A tryptophan set among phenylalanines and a tyrosine marks the site considered here, an aromatic stretch of helix near the C-terminus of a Vps5 domain-containing protein from Toxocara canis. An 87-residue minibinder is modelled against it. All structures, and every gain, loss or tie reported below, come from computation rather than measurement.

Target sequence: MGDMEQMLNPLLRAVETIASYRRELSTNSRSFSKALSMLASCEENTALARALSHLTEAHENVAQQYAIQAERDTALLTELINEQLHIILTLKELFFERVKVWQNWQAAQQSLSKKKELKARYELAGRADRANQAKDEVTNVRVFASFWFYFIHL

Starting binder sequence: SSAVEQHIAFSELLIKELKEMIRLSTDPDDIAEYRRLLDELNALKRELEELRRAGRRVSKADLDRISDVMNRTMEAIRRFRQKLRNQ

Modelled complex:
């Protein structure tokens, strides 16, 4: 089976790290675009100033694309990974619930054995009042144990 | 733990099962049956909690009533699970 949860957490962290690097690239592209814009505003050559302004716009678009990619990659891979983690958690909860049902059945069987022994002791001691009380307790536990047994086999 | 506590724990298990069966069912007759059983189990659980608070034991009459509700509920669960397997 392996622990899929242990593998998915490092993968999720890696996806978040990649998105963080892309956000940094977006920030750096905007800083570059800002520097180009300042250079264009100082440039006396009209043709060169227009070229710098077009380059400024291109790098603003590049910065926006890095930001969009970071969001899209995070949403796609993070959602898929989280869906798998939720499935794993649900399976673990079902497993623990089944173990608890089995433990309750085992506890009922142990209680039944103890109550039967107590009944037998009172019968041997001639304590009919206590033996009848113990008989009622055996019946109650036997019925209860049958509920857990039936449920396990549904 | 006491027999009362064990019956309370089992009733809680069946309540959880019935709620899920109601959520998943599309047949109104089945849903009505499951809701009636759920109401009976909630009432039974409240009575068991009162027995626990009073320190009283489960009487034979109590046990007969508990068995009727529990067995009918488990049979409904069996039928529901059989329907899922046949789909």
């Amino acid at each position: 089976m392996g622990d899929m949860e242990q593998m998915l957490n490092p993968l999720l962290r890696a996806v978040e790290t990649i998105a963080s690097y892309r956000r940094e690239l977006s920030t750096n592209s905007r800083s570059f675009s800002k520097a180009l814009s300042m250079l264009a505003s100082c440039e006396e050559n009209t043709a060169l100033a227009r070229a710098l302004s077009h380059l400024t716009e291109a790098h603003e678009n590049v910065a926006q694309q890095y930001a969009i990619q970071a969001e899209r990659d995070t949403a796609l891979l993070t959602e898929l990974i989280n869906e798998q983690l939720h499935i794993i958690l649900t399976l673990k909860e079902l497993f623990f619930e089944r173990v608890k049902v089995w433990q309750n059945w085992q506890a009922a069987q142990q209680s039944l054995s103890k109550k039967k022994e107590l009944k037998a002791r009172y019968e041997l001691a001639g304590r009919a009042d206590r033996a009848n009380q113990a008989k009622d307790e055996v019946t109650n536990v036997r019925v209860f144990a049958s509920f857990w047994f039936y449920f396990i086999h549904l | 733990s006491s027999a009362v506590e064990q019956h309370i724990a089992f009733s809680e298990l069946l309540i959880k099962e019935l709620k899920e069966m109601i959520r998943l069912s599309t047949d109104p007759d089945d849903i009505a049956e499951y809701r009636r059983l759920l109401d009976e189990l909630n009432a039974l659980k409240r009575e068991l909690e009162e027995l626990r608070r009073a320190g009283r034991r489960v009487s034979k009459a109590d046990l007969d009533r508990i068995s009727d509700v529990m067995n009918r509920t488990m049979e409904a669960i069996r039928r529901f699970r059989q329907k899922l397997r046949n789909q």

The target's tryptophan, Trp148, lies with Phe144, Phe147, Tyr150 and Phe151, flanked by polar residues such as Glu97, Glu137 and Asn140. The binder meets this surface with helix 1, helix 3 and the loop before helix 3. All replacements are in the binder, and each variant is compared with the template, the best design up to that point.

M74L makes predicted binding weaker. In helix 3, Met74 rests against the target's Phe147 and Tyr150. Leucine keeps both and adds Phe151, while the binder's Arg81 settles against Leu154. Both side chains are hydrophobic, and the contacts do not explain the loss.

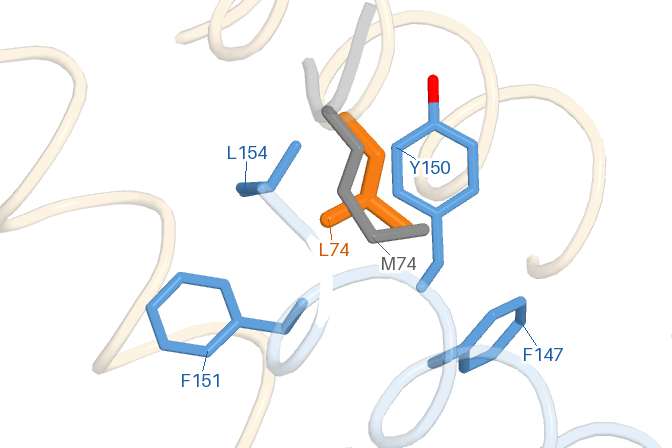
M74L beside target Phe147, Tyr150, Phe151 and Leu154, with the old side chain gray, the new one orange and target residues blue. The close-ups each come from a single predicted structure, whose polar contacts are dashed; the description keeps to bonds found in a majority of the models.

With M70K+R85H, predicted binding is weaker. Lys70 lies against the target's Phe147 as methionine does, but brings a charge to a nonpolar surface. Arg85 only grazes the target's Leu154, and histidine finds no lasting partner. The binder's Leu14 also loses Phe151. The charge is a plausible cause, though the two helix 3 replacements are not separated.

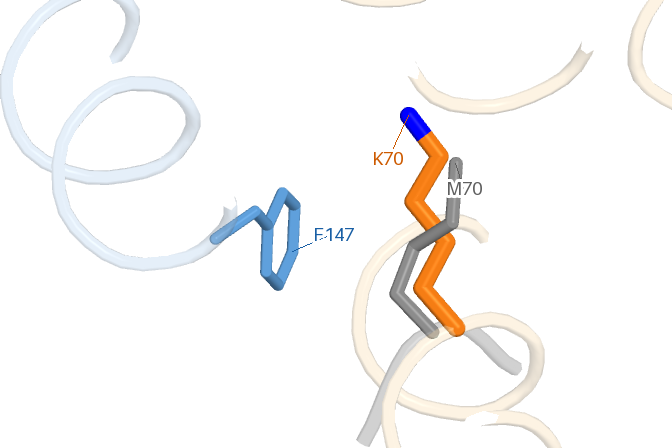
M70K with target Phe147.

L14K gives much weaker predicted binding. Leu14, in helix 1, sits against the target's Phe151, and with lysine the complex cannot be placed reliably. A charge is probably hard to accommodate in a space suited to leucine.

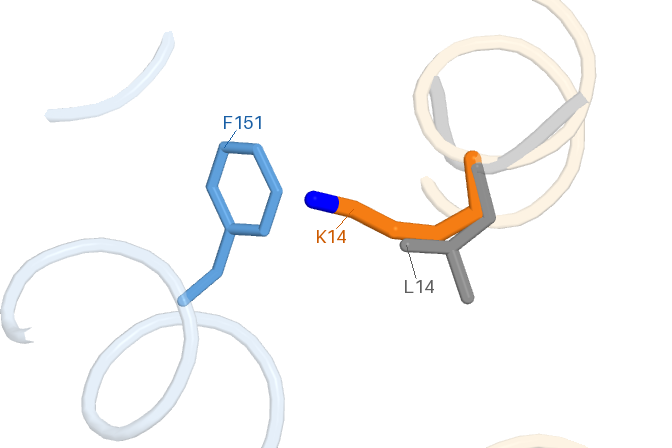
L14K laid onto the template's pose, with target Phe151.

Predicted binding is far weaker for F10L+R81H. Phe10 of helix 1 nestles among the target's Phe147, Trp148 and Phe151, whereas Arg81 of helix 3 merely brushes Phe151 and Leu154. The variant has no dependable binding arrangement. Loss of the central ring seems the likelier reason, but neither replacement is tested alone.

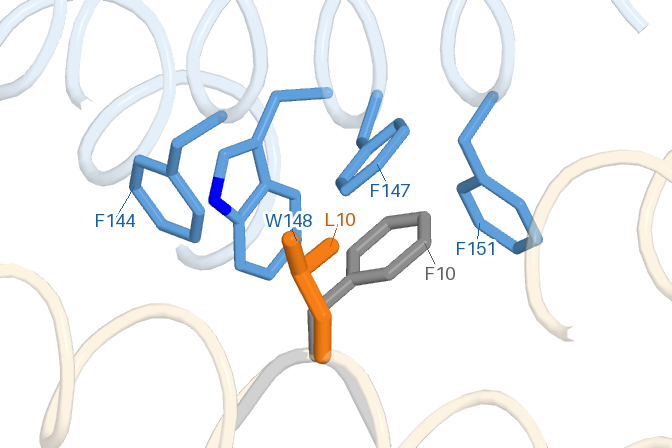
F10L laid onto the template's pose, among target Phe144, Phe147, Trp148 and Phe151.

L14F leaves predicted binding much weaker. An aromatic ring might seem a natural partner for the target's Phe151, which Leu14 touches, yet no credible complex emerges. Since lysine also fares badly, the position appears sensitive to shape as well as polarity.

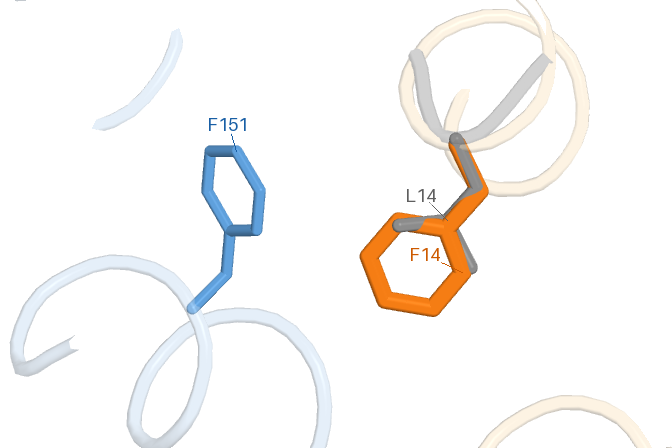
L14F laid onto the template's pose, with target Phe151.

R57M leaves predicted binding about the same. From the loop, Arg57 lies against the target's Gln133 and forms a salt bridge with Glu137. Methionine gives up the bridge and rests along Asp136 and Glu137. This peripheral charge pair apparently adds little that a long neutral side chain cannot supply. The template keeps arginine.

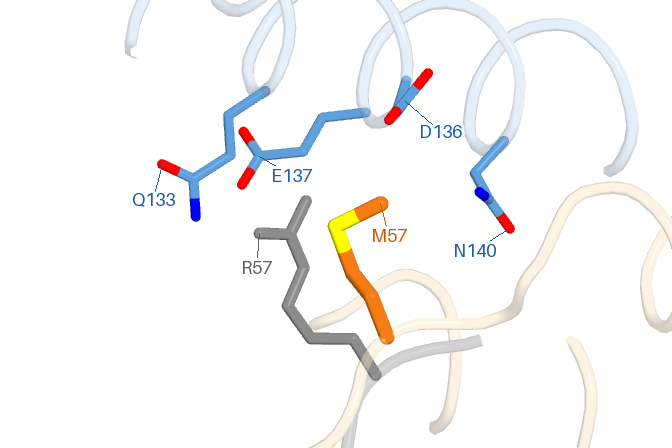
R57M with target Gln133, Asp136, Glu137 and Asn140.

For L14V+L63M, predicted binding is weaker. The shorter Val14 no longer holds the target's Phe151. In helix 3, Met63 retains leucine's contacts with Asn140 and Val143 but loses Thr139. The binder's Arg81 gains Leu154, evidently without compensating. Either replacement could be responsible.

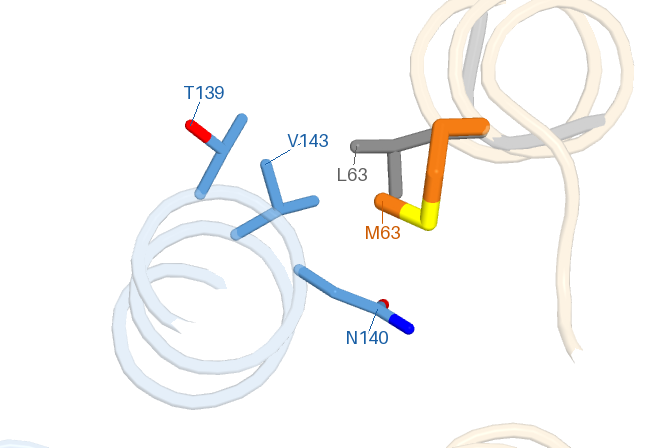
L63M with target Thr139, Asn140 and Val143.

E17V results in far weaker predicted binding. Glu17 of helix 1 lies against the target's Phe151, whereas valine only skims Leu94. The binder shifts, and its Arg78 leaves Leu154. A short, branched side chain probably lacks the reach this position needs.

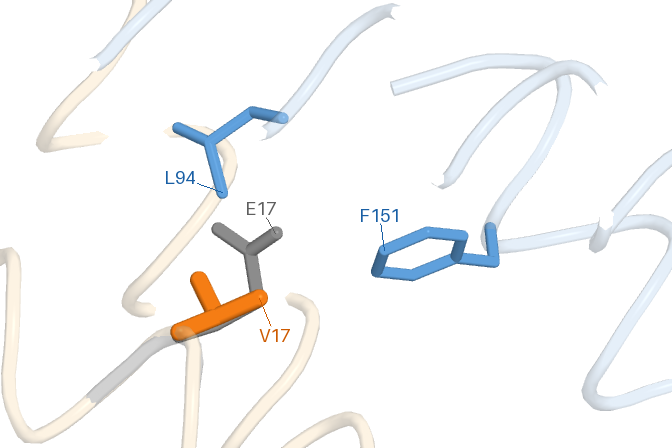
E17V with target Leu94 and Phe151, the old binder laid onto the new pose.

With F10E, predicted binding is much weaker. The ring that touches the target's Phe147, Trp148 and Phe151 becomes a carboxylate, and the model no longer settles on a complex. Burying an acid among aromatic rings would cost hydration as well as packing, which suggests that this pocket needs a nonpolar occupant.

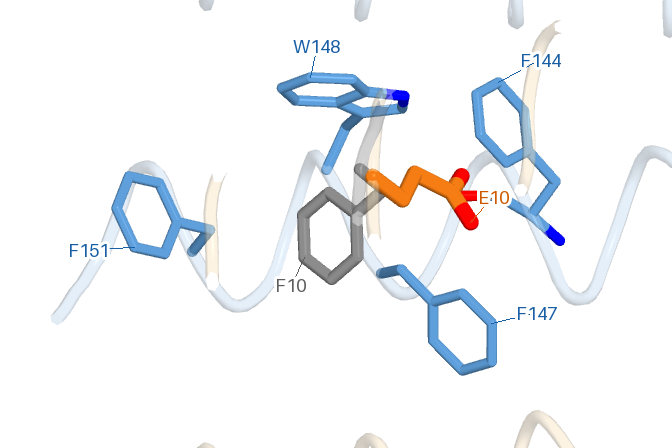
F10E laid onto the template's pose, among target Phe144, Phe147, Trp148 and Phe151.

E20R+M74L makes predicted binding stronger. Glu20 of helix 1 has no stable partner, but arginine forms a salt bridge with the target's Glu97. Leu74 keeps Tyr150 and trades Phe147 for Phe151. Elsewhere in the binder, Ala9 gains Trp148, Leu13 gains Glu97 and Val101, and Ile66 loses Phe147. Because M74L alone is unfavorable, the gain probably comes from Arg20, which presents a positive charge to an acidic patch. Both replacements enter the template.

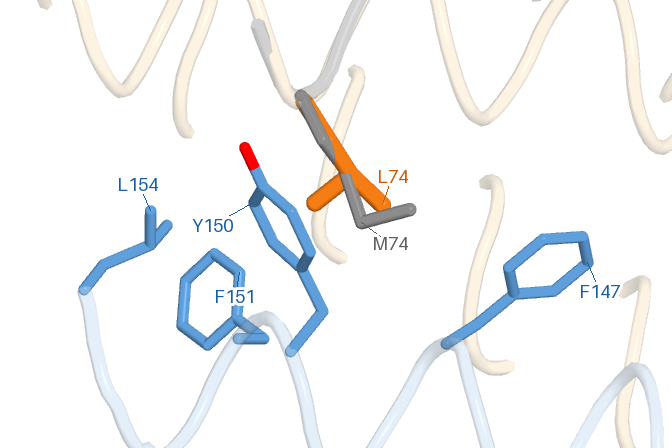
M74L, made together with E20R, with target Phe147, Tyr150, Phe151 and Leu154.

Predicted binding is far weaker with F10Y+V58G. Tyrosine adds a hydroxyl to the ring lodged among the target's Phe147, Trp148 and Phe151. Glycine removes the side chain of Val58, a loop residue that both touches Asn140 and hydrogen-bonds to it through the backbone. No trustworthy complex remains. A poorly accommodated hydroxyl, a looser loop or both could account for this.

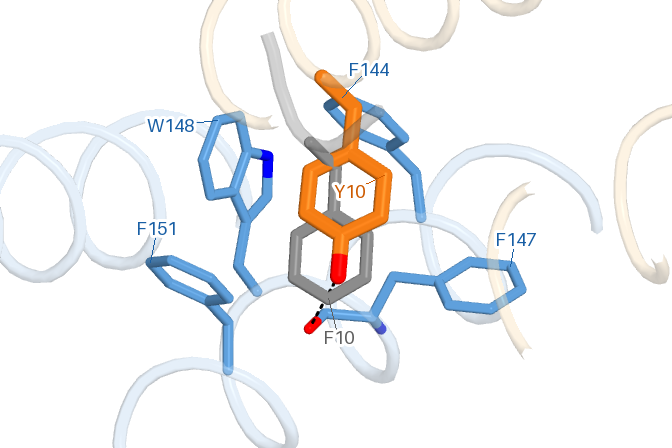
F10Y among target Phe144, Phe147, Trp148 and Phe151.

L74F produces much weaker predicted binding. The ring keeps leucine's contacts with the target's Tyr150 and Phe151 and adds Phe147. The binder's Ile66 and Ser67 also gain Phe147, and Phe10 gains Phe144. In helix 1, however, Ala3 leaves Phe144, Ala9 leaves Trp148, and Gln6 loses its hydrogen bond to Trp148. Extra bulk on helix 3 may disturb the seating of helix 1.

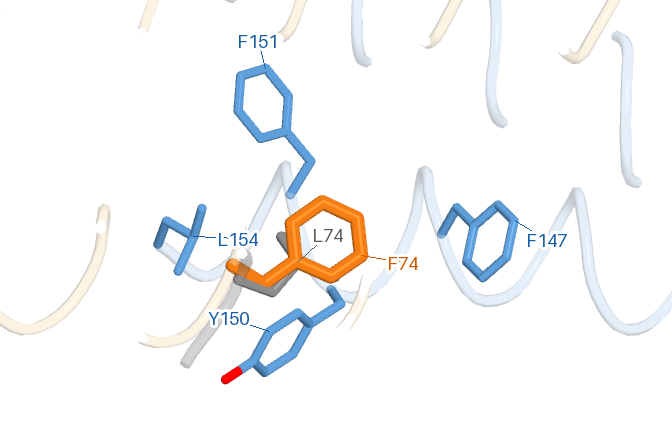
L74F with target Phe147, Tyr150, Phe151 and Leu154.

For A3D+L74F, predicted binding is weaker. Phe74 again adds the target's Phe147, the binder's Gln6 and Ala9 again lose their hold on Trp148, and Leu13 leaves Glu97. Ala3 of helix 1 touches Asn140 and Phe144, whereas aspartate gives up Phe144 and hydrogen-bonds to Asn140. The loss is smaller than with L74F alone, so that bond may partly offset the bulky ring.

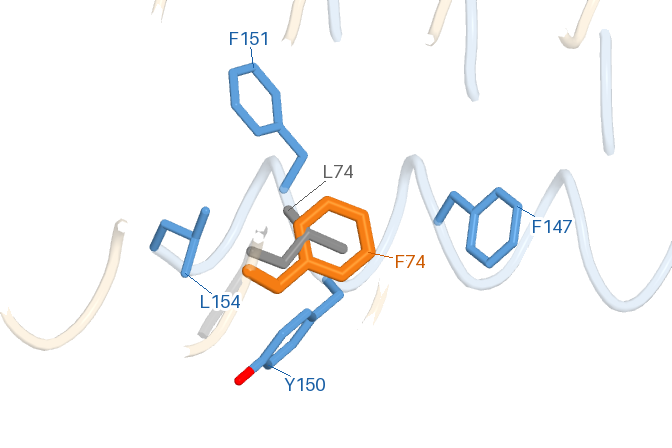
L74F, made together with A3D, with target Phe147, Tyr150, Phe151 and Leu154.

With E17Q, predicted binding is stronger. In the current template, Glu17 sits close to the like charge of the target's Glu97. Glutamine hydrogen-bonds to Glu97 and lies against Phe151, although the binder's Leu14 loses that ring. The amide probably helps by turning repulsion into attraction while keeping the length that valine lacks. Gln17 joins the template.

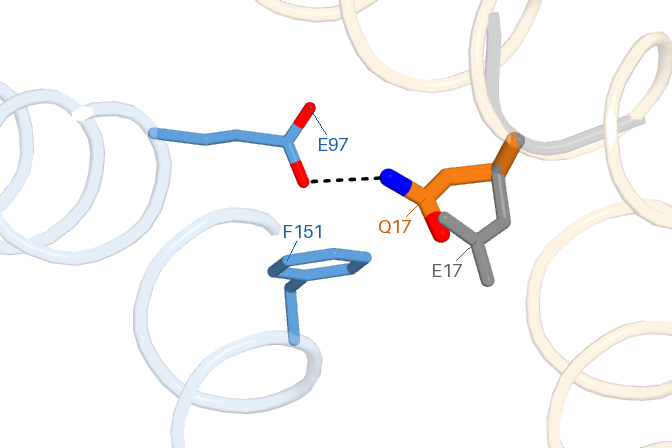
E17Q with target Glu97 and Phe151.

Q17V+R20I makes predicted binding far weaker. The hydrogen bond and salt bridge from these positions to the target's Glu97 both disappear, as does the contact of Gln17 with Phe151. Val17 instead meets the target's Leu94, Ile20 its Thr90 and Leu24 its Ile87. Earlier in helix 1, Gln6 and His7 lose their hydrogen bonds to Trp148 and Asn140, respectively. The new nonpolar contacts seem a poor substitute for the polar ones, though each replacement's share is unknown.

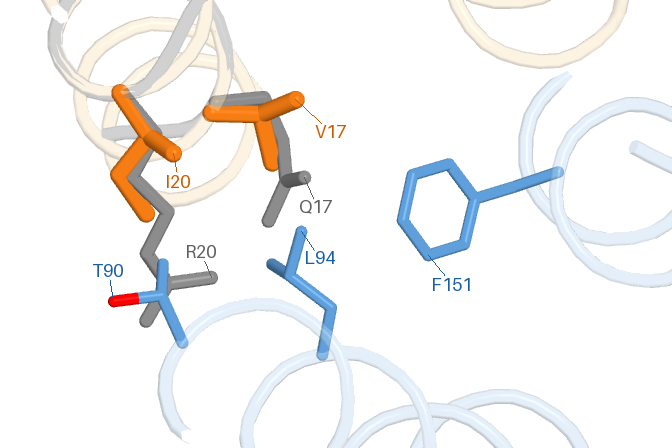
Q17V+R20I with target Thr90, Leu94 and Phe151, the old binder laid onto the new pose.

F10Y+L74V gives weaker predicted binding. Tyr10 keeps the target's Phe147 and Trp148 and hydrogen-bonds to the Phe147 backbone, but loses Phe151. Val74 leaves Tyr150 and Phe151 for Leu154. The binder's Leu14 regains Phe151, while Leu13 loses Glu97. Tyrosine can therefore fit the pocket in this setting, but together the replacements appear to cover the aromatic surface less well.

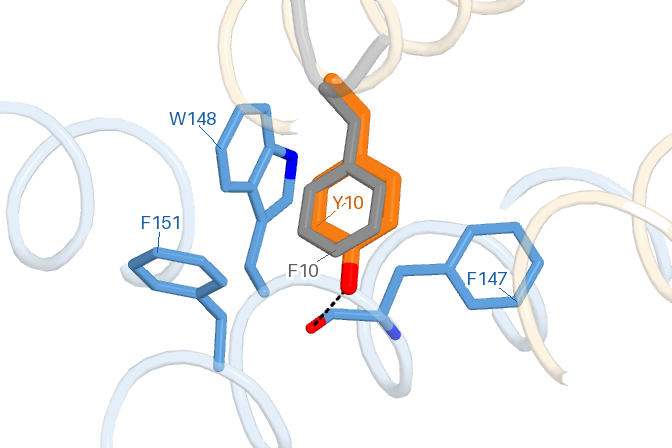
F10Y with target Phe147, Trp148 and Phe151.

Predicted binding is stronger with H7M. His7 of helix 1 hydrogen-bonds to the target's Asn140 and touches Phe144 and Phe147, whereas methionine simply lies against Asn140 and Phe144. The binder's N-terminus also resettles: the backbones of Ser1 and Ala3 hydrogen-bond to Ser111 and Glu137, respectively, and Ala3 gains Asn140. Ala3 and Gln6 leave Phe144, and Val58 loses its packing against Asn140. A flexible nonpolar side chain may suit the edge of the aromatic patch and let the helix end seat better. Met7 is carried into the template.

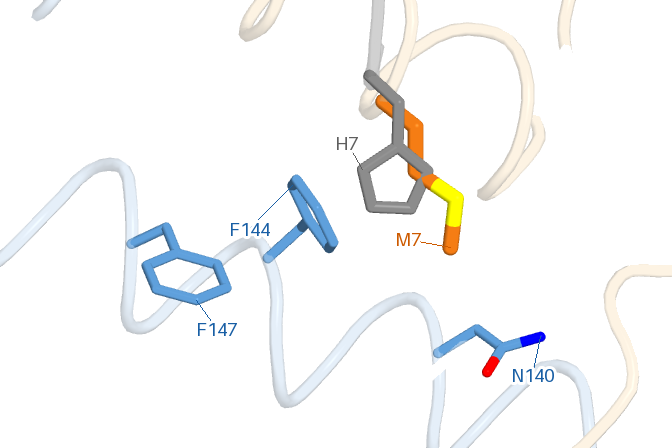
H7M with target Asn140, Phe144 and Phe147.

M70W leaves predicted binding weaker. Tryptophan touches the same target rings as methionine, Phe144 and Phe147. The binder's Ala3 and Gln6 return to Phe144 and Arg81 gains Leu154, but the backbone hydrogen bonds of Ser1 and Ala3 vanish, along with Ala3's contact with Asn140. As at position 74, a large ring on helix 3 seems to unsettle the start of helix 1.

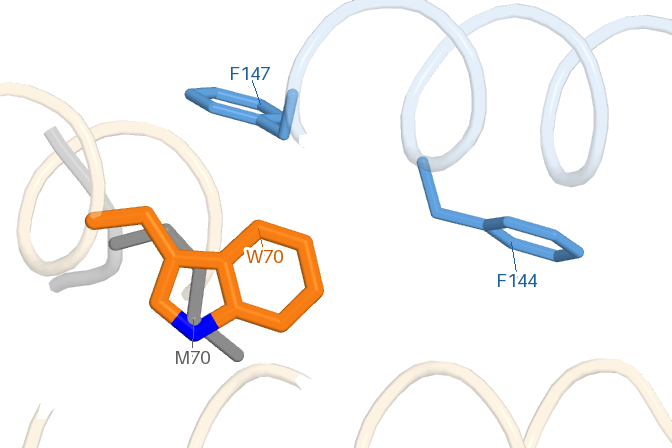
M70W with target Phe144 and Phe147.

The best design overall carries H7M+E17Q+E20R+M74L. Its predicted binding is far stronger than that of the starting binder, and its interface is modelled with confidence.

Final binder sequence: SSAVEQMIAFSELLIKQLKRMIRLSTDPDDIAEYRRLLDELNALKRELEELRRAGRRVSKADLDRISDVMNRTLEAIRRFRQKLRNQ

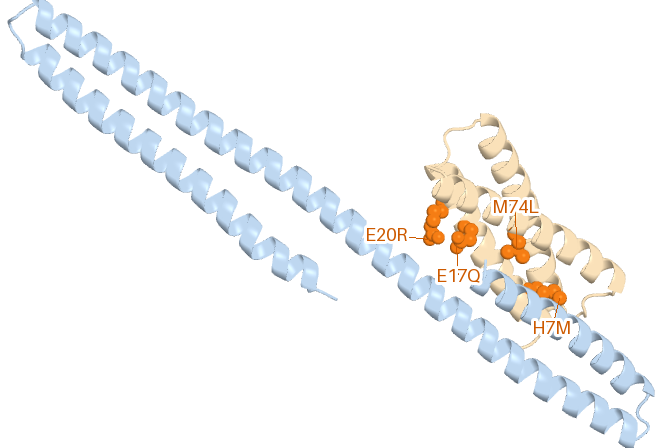
The whole final complex, with the target pale blue, the binder pale orange and the side chains that differ from the start as orange spheres.

The predictions favor a closely fitted nonpolar center with polar partners at its edge. The binder's Phe10 occupies the pocket formed by the target's Phe144, Phe147, Trp148 and Phe151, supported by Leu13 and Leu14. Every variant that alters position 10 or 14 has weaker predicted binding, though some carry a second replacement. Methionine suits position 7, against the target's Asn140 and Phe144. On helix 3, medium-sized nonpolar side chains are preferred over the target's aromatic rings: methionine at 70, and methionine or leucine at 74, where leucine is not itself shown to be an improvement.

Around the target's Glu97, the predictions favor long side chains that donate hydrogen bonds or carry positive charge, namely the binder's Gln17 and Arg20 alongside Lys16. The loop salt bridge from position 57 appears dispensable. The models argue against charges at binder positions 10 and 14 and probably 70, large rings at 14, 70 and 74, acids facing Glu97, and short branched side chains in place of its polar partners. Added contacts are not enough in themselves, particularly when they come at the expense of the seating of helix 1.